Side-chain swaps in a minibinder against a Streptosporangiales DNA-binding protein

The target was a DNA-binding protein from Streptosporangiales, or possibly one domain of it.

Target sequence: MTFTSPDIPDHEGFAAPVLPTGESAPSAAAFTKTFVGYQAACSCGWTDRRRFPATPEGAKETEYRWWSRHAAPLIAAAPPGELVARSNLLCERITGLAAERPLAALALLSQVESWQRTLLDQAVAQARENGASWAQIGEAMGISKQSAHERFRAQVSS

Starting minibinder: PPFFLSEAERIAIARRRYRLFLEDVAEDADDDGGDDDERSPEFIQRRLRSFPPELQQYFPYLRAA

In silico complex, binder last:
């Protein structure tokens, strides 16, 4: 059984069996006769640290963990597809501009750097106001918790 | 109807899930060392308010009880 959401189509959650050794099996397809629990896991490589009993109730809590600990933050961090597409097109167009009119590309990139910096600081401040942890901010940005904290701590501390 | 959860069962599920939420808060804060505002009641309330609406219903109810 897999857990899915159309909002994050590249993620398939599952209840990974936990072996007596404490290792978790990579999927239910590698069935063994003995397992002692479940652990939420995802096709993207994410695994929950929490483990639940090898019971129907434990499997339900494992599914809840995929939703609450993994899927919900991912959905909250997913940029609108339209904006992603426009961003990709902008990247392609600036690449072409740089080849044809490099000084114009530099001028545009200077403007982008300026307002991008401002928007990033604003988004981090708003995330902290909403109770997002540095771990969550780091996940959204593809950097470590420590990197996110160090990079932006002056906004929160002072 | 397919959903025959009693009030007591709903409360028990909500209580268990709130405990897990508090453990997640602690885990997220744990490795950073010096900046502990993520454990403060004010931060936890902000985090709870931003939780998806479907999940919030159990947390406010549990805290109110």
């Amino acid at each position: 059984m897999t857990f899915t959401s159309p909002d994050i189509p590249d993620h398939e959650g599952f209840a990974a069996p936990v072996l007596p050794t404490g290792e978790s099996a990579p999927s239910a397809a590698a069935f063994t006769k003995t397992f002692v629990g479940y652990q939420a896991a995802c096709s993207c490589g994410w695994t929950d640290r929490r483990r639940f009993p090898a019971t129907p109730e434990g499997a339900k809590e494992t599914e809840y963990r995929w939703w609450s600990r993994h899927a919900a933050p991912l959905i909250a961090a997913a940029p609108p597809g339209e904006l992603v597409a426009r961003s990709n097109l902008l990247c392609e167009r600036i690449t072409g501009l740089a080849a044809e009119r490099p000084l114009a590309a530099l001028a545009l990139l200077s403007q982008v750097e300026s307002w991008q910096r401002t928007l990033l600081d604003q988004a981090v401040a708003q995330a902290r106001e909403n109770g997002a942890s540095w771990a969550q901010i780091g996940e959204a940005m593809g950097i470590s918790k420590q990197s996110a904290h160090e990079r932006f701590r002056a906004q929160v501390s002072s | 109807p397919p959903f025959f959860l009693s009030e007591a069962e709903r409360i028990a599920i909500a209580r268990r899930r709130y405990r897990l939420f508090l453990e997640d808060v602690a885990e997220d804060a744990d490795d950073d060392g010096g900046d502990d505002d993520e454990r403060s009641p004010e931060f936890i309330q902000r985090r709870l308010r931003s939780f998806p609406p479907e999940l919030q219903q159990y947390f406010p109810y549990l805290r109110a009880a």

Every structure and binding outcome here came from computation, and none from measurement.

The first trial made the swap D31Y in a binder loop, where the aspartate had only grazed the target's K145 and Q146. The predicted effect was neutral, so the starting design remained the incumbent, the best design so far. The tyrosine lay against the target's K145, Q146 and H149 and hydrogen-bonded to H149. Contacts shifted along the binder's first helix, however, and the loss of a salt bridge from R17 to the target's E61 may have offset the gain.

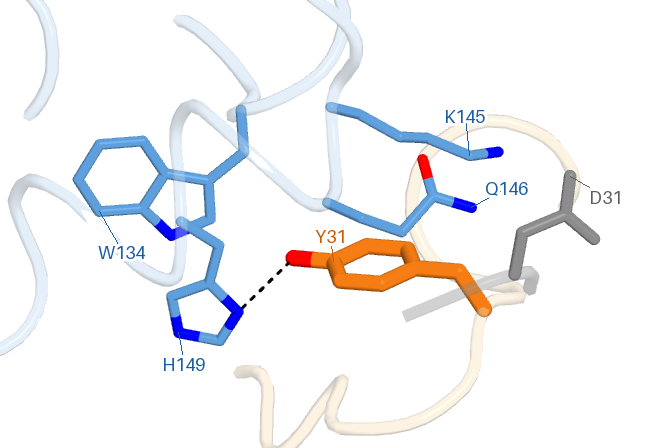
D31Y beside target K145, Q146 and H149, with the old side chain gray, the new one orange and target residues blue. Here and below, any dashes link polar atoms that lie close in one sampled model; the description keeps to bonds found in a majority of the models.

The second trial combined E38Y and R46L. The binder's loop residue E38 had formed a salt bridge with the target's R128, rested on S133 and hydrogen-bonded to the backbone of W134. R46, in the binder's second helix, had hydrogen-bonded to the target backbone at R128 and E129. The variant was a far poorer predicted binder, with no reliable pose. Tyrosine lacks the charge and leucine the hydrogen-bond donors, so either swap could have been responsible.

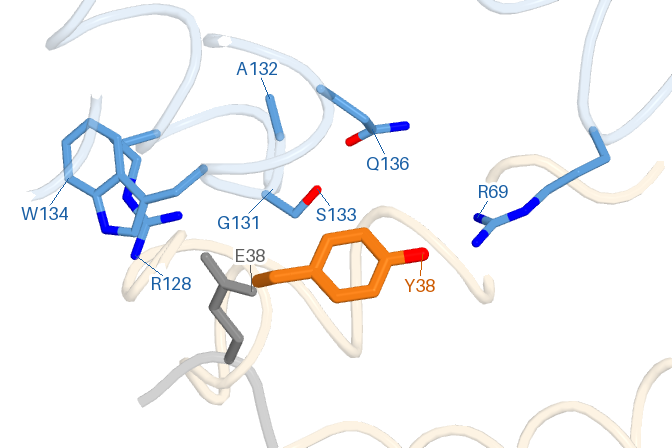
E38Y, laid onto the incumbent's pose, near target R128, S133 and W134.

The third trial paired D30A with E38M in the same loop. D30 had merely brushed the target's K145, while E38 held its bridge to R128. This design was predicted to bind more weakly. Alanine made no lasting contact, and methionine kept only the packing on the target's S133. Losing the glutamate's polar bonds seemed the likelier cause, though the swaps were not separated.

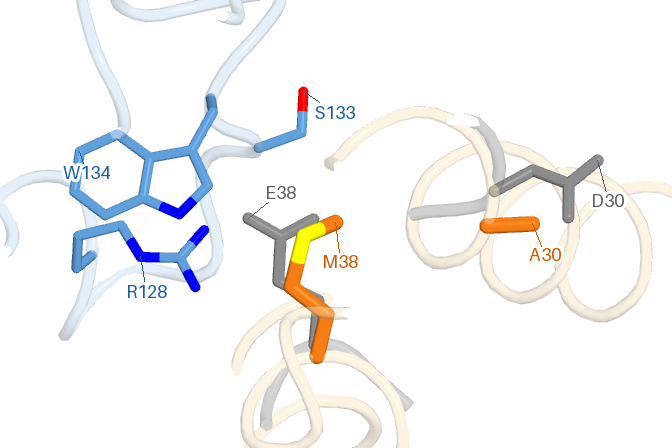
E38M and D30A, with target R128, S133 and W134.

In the fourth trial, E38R replaced the partner of the target's R128, and L55Q replaced a third-helix leucine that had rested on the target's S68. The predicted effect was strongly negative, and the binder could not be placed with confidence. An arginine facing R128 would turn attraction into repulsion, although the leucine's removal may also have mattered.

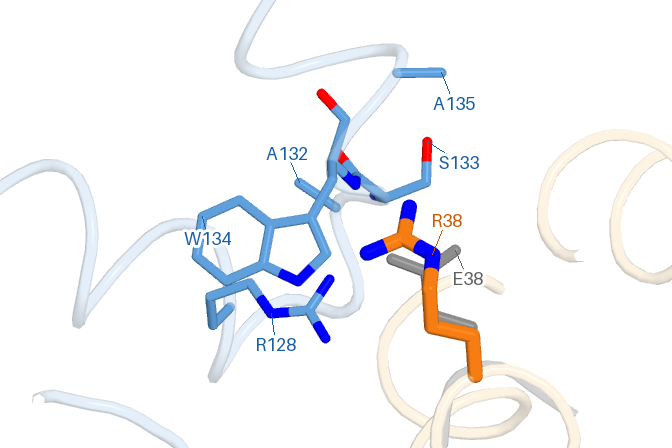
E38R, laid onto the incumbent's pose, near target R128, S133 and W134.

The fifth trial tested R46S alone, shortening the side chain that had packed on the target's E129 and bonded to the backbone there and at R128. By the model, the variant was far less likely to bind, and no dependable pose emerged. Arginine can donate several hydrogen bonds to the carbonyls exposed at the end of a helix. Serine was probably too short to do so, and the earlier leucine had nothing to donate.

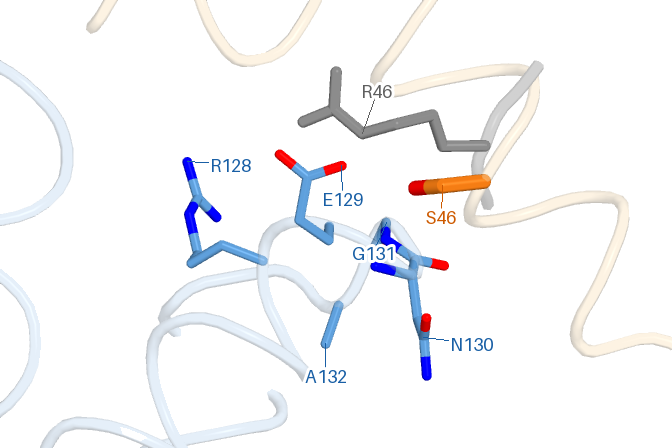
R46S, laid onto the incumbent's pose, near target R128 and E129.

The sixth trial introduced D24F and D37F. From the binder's first helix, D24 had bridged to the target's R65 and R69, while D37 in the loop had bridged to R128. The design was predicted to bind much worse, and its position on the target was uncertain. Phenyl rings presumably could not replace carboxylates among these arginines, but the share of each swap was unknown.

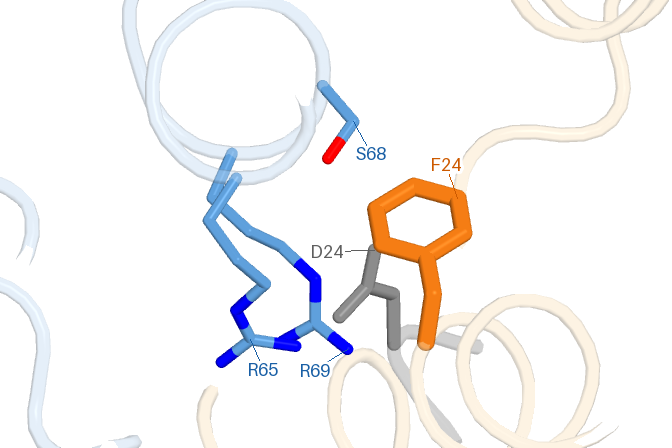
D24F with target R65, S68 and R69.

The seventh trial joined L20E to R47M. L20, in the first helix, had packed on the target's R50 and F52. R47, in the second, had touched the target's G131 and sat near the like charge of R69. The result was a much poorer predicted binder with no settled pose. Any relief of repulsion was apparently outweighed, perhaps by the cost of putting a carboxylate against the target's F52, or by some other role of R47.

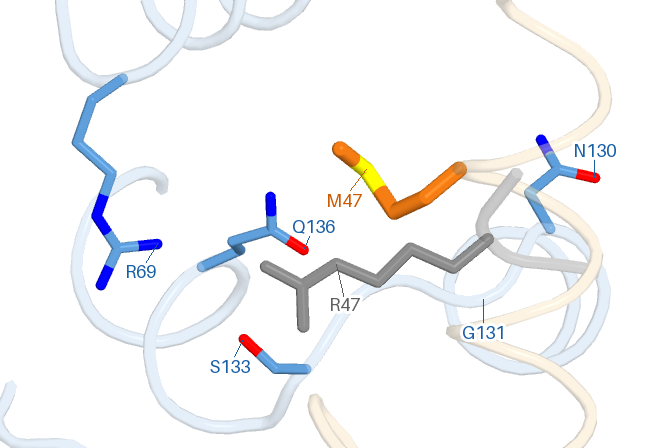
R47M, laid onto the incumbent's pose, near target R69 and G131.

The eighth trial, F51Q, changed a residue between the binder's second and third helices that had no consistent contact with the target. The predicted effect was positive, and the variant became the incumbent. The glutamine only skimmed the target's Y64, too little to explain the result. The effect may have been indirect, since the binder's R17 exchanged its salt bridge with the target's E61 for one with E57, and I13 and L20 gained packing.

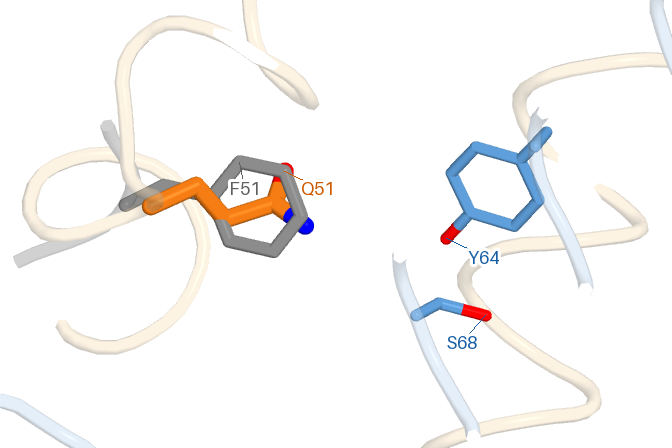
F51Q with target Y64 and S68.

The ninth trial made F43Y in the second helix, where phenylalanine had lain across the target's R128, G131 and A132. Predicted binding was essentially unchanged, and the swap was not kept. Tyrosine hydrogen-bonded to the backbone of G131 but packed on that residue alone, seemingly an even trade of surface contact for a polar bond.

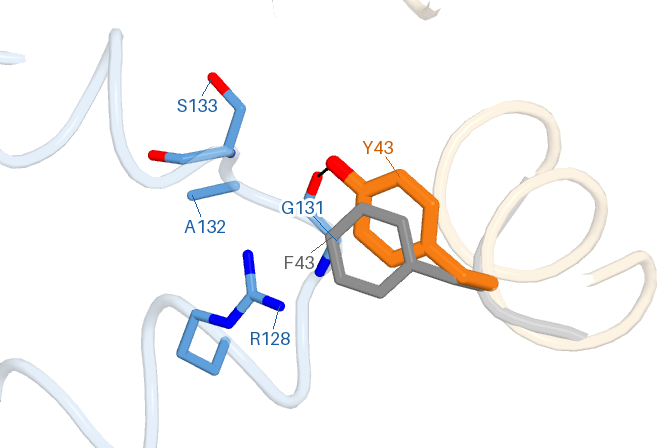
F43Y with target R128, G131 and A132.

The tenth trial returned to D31Y, now with Q51L. Both old loop residues had made only glancing contact, D31 with the target's K145 and Q51 with its Y64. The pair was predicted to bind more tightly and was carried forward. Tyrosine again packed on the target's K145 and Q146 and bonded to H149, while leucine found no regular partner. This time the binder's R17 regained its bridge to the target's E61. Since D31Y had been neutral in the starting design, the benefit may have come from the leucine or from the combination.

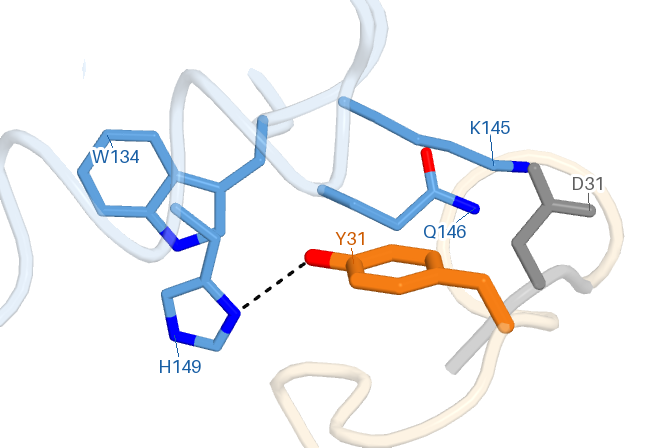
D31Y with target W134, K145, Q146 and H149.

The eleventh trial applied E27K and D28S at the end of the first helix. Both acids had formed salt bridges with the target's R69 and used their backbones to hydrogen-bond to K145, and D28 had also bonded to S133. The model made this variant far less likely to bind and gave it no convincing pose. Removing two negative charges and adding a positive one probably spoiled the match to this basic patch.

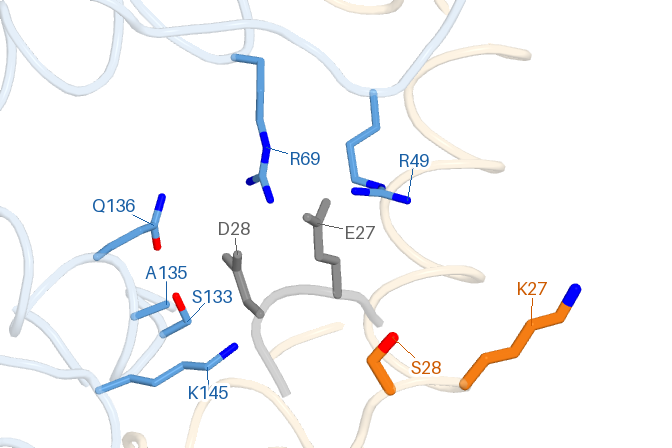
D28S and E27K, laid onto the incumbent's pose, near target R69, S133 and K145.

The twelfth trial combined R17Y in the first helix with Y58W in the third. R17 had bridged to the target's E61, and both old residues had leaned on its Y64. The design was a better predicted binder and took over as the incumbent. Y17 packed on the target's K60 and Y64 and hydrogen-bonded to the K60 backbone, and the binder's W58 and I13 also met K60. A lysine's long hydrocarbon stem suits aromatic neighbors, so this cluster plausibly repaid the lost salt bridge, though neither swap could be credited alone.

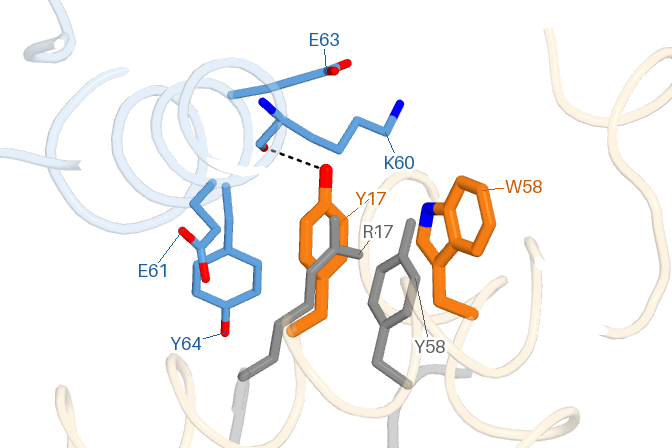
R17Y and Y58W with target K60, E61 and Y64.

The thirteenth trial made Y17R and E27P, both in the first helix. Y17 had engaged the target's K60 and Y64, and E27 had bridged to its R65 and R69. The predicted effect was sharply negative, leaving no trustworthy pose. Arginine at 17 had been tolerated in earlier designs, so suspicion fell mainly on proline, which removes the charge and tends to disrupt a helix.

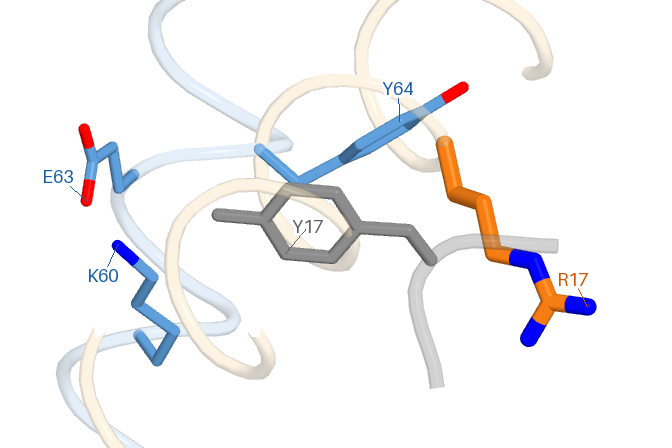
Y17R, laid onto the incumbent's pose, near target K60 and Y64.

The fourteenth trial paired E38N with E54W. E38 still joined the target's R128, S133 and W134, and E54, in the third helix, had rested on its W67. This variant was predicted to bind far more weakly and could not be positioned reliably. Asparagine is shorter than glutamate and uncharged, and every design lacking E38 had fared worse. Each had carried a second swap, however, and here the bulky tryptophan may have contributed.

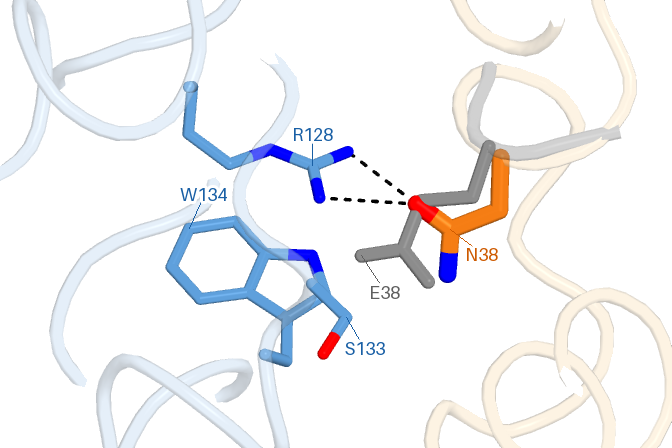
E38N with target R128, S133 and W134.

The fifteenth trial was D35Y alone. In the incumbent, this loop aspartate bridged to the target's R128, hydrogen-bonded to W134 and packed on W134 and H149. The variant was predicted to bind worse. Tyrosine lay against the target's W134, K145 and H149 but made neither polar bond, and the binder's I13 and Y17 lost contact with the target's K60. Packing was apparently a poor substitute for charge beside R128.

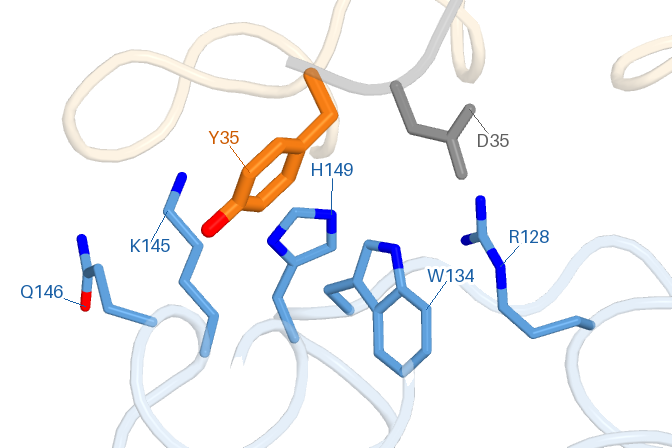
D35Y with target R128, W134, K145 and H149.

The sixteenth trial, E54Q, neutralized the third-helix glutamate lying on the target's W67. The predicted effect was negligible, and the incumbent stayed. Glutamine packed on W67 too, suggesting that this contact depended on shape more than on charge.

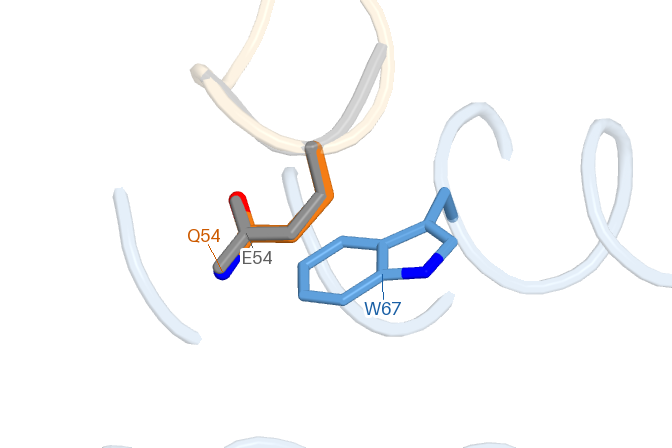
E54Q with target W67.

The seventeenth trial combined Y17N and E27A, replacing the ring that lay on the target's K60 and Y64 and the acid that bridged to its R65 and R69. It gave a far poorer predicted binder. Asparagine kept contact with Y64 but not K60, and alanine kept only its backbone bond to the target's K145. The binder's D28 also lost its bridge to R69. Two parts of the interface thinned together, which probably explained the size of the drop.

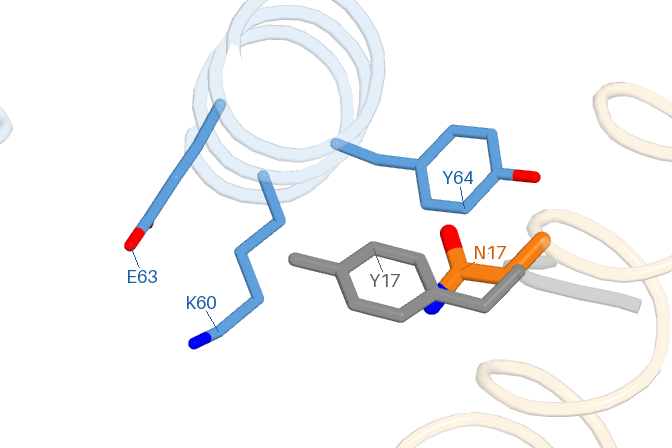
Y17N with target K60, E63 and Y64.

The eighteenth trial made L20R in the first helix, where leucine had nestled among the target's F52, E61 and Y64. By the model, the design was less likely to bind. Arginine still touched F52 and Y64 and gained a salt bridge to E61, but it came close to the target's positive R50, and the binder's I13 and Y17 lost K60. With the earlier glutamate variant, this suggested that an uncharged, hydrophobic residue best fitted a site flanked by both charges.

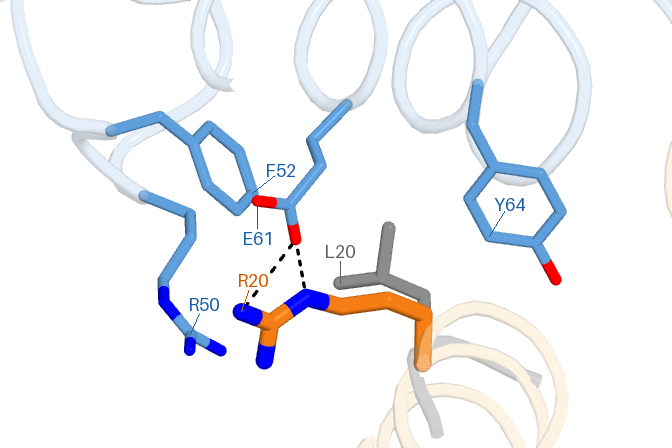
L20R with target R50, F52, E61 and Y64.

The best design overall came from the twelfth trial. It carried R17Y, D31Y, F51L and Y58W, had a confidently modelled interface and was predicted to bind far better than the start.

Final minibinder: PPFFLSEAERIAIARRYYRLFLEDVAEDADYDGGDDDERSPEFIQRRLRSLPPELQQWFPYLRAA

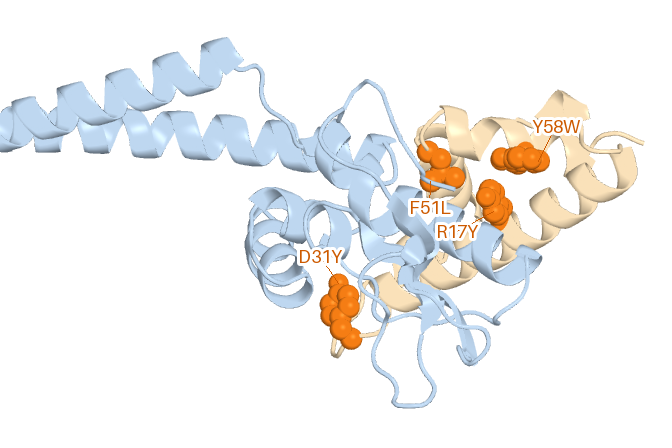
The whole final complex, with the target pale blue, the binder pale orange and side chains that differ from the start as orange spheres.

Taken together, the predictions favored acids facing the target's arginines: binder D24, E27 and D28 at R65 and R69, and D35 and E38 at R128. They also favored the binder's R46 as a long hydrogen-bond donor to the target backbone at R128 and E129. Single swaps supported D35 and R46, while the case for the others rested on paired swaps.

Elsewhere the predictions favored packing, with binder L20 against target F52 and Y64, and the aromatic pair Y17 and W58 around target K60. Binder Y31 beside target H149 helped only in company with L51. Position 43 accepted phenylalanine or tyrosine, and position 54 glutamate or glutamine. The changes to avoid, by the model, were neutralizing or reversing the acids that met arginines, shortening R46, putting a charge at position 20 and, probably, placing proline in the first helix.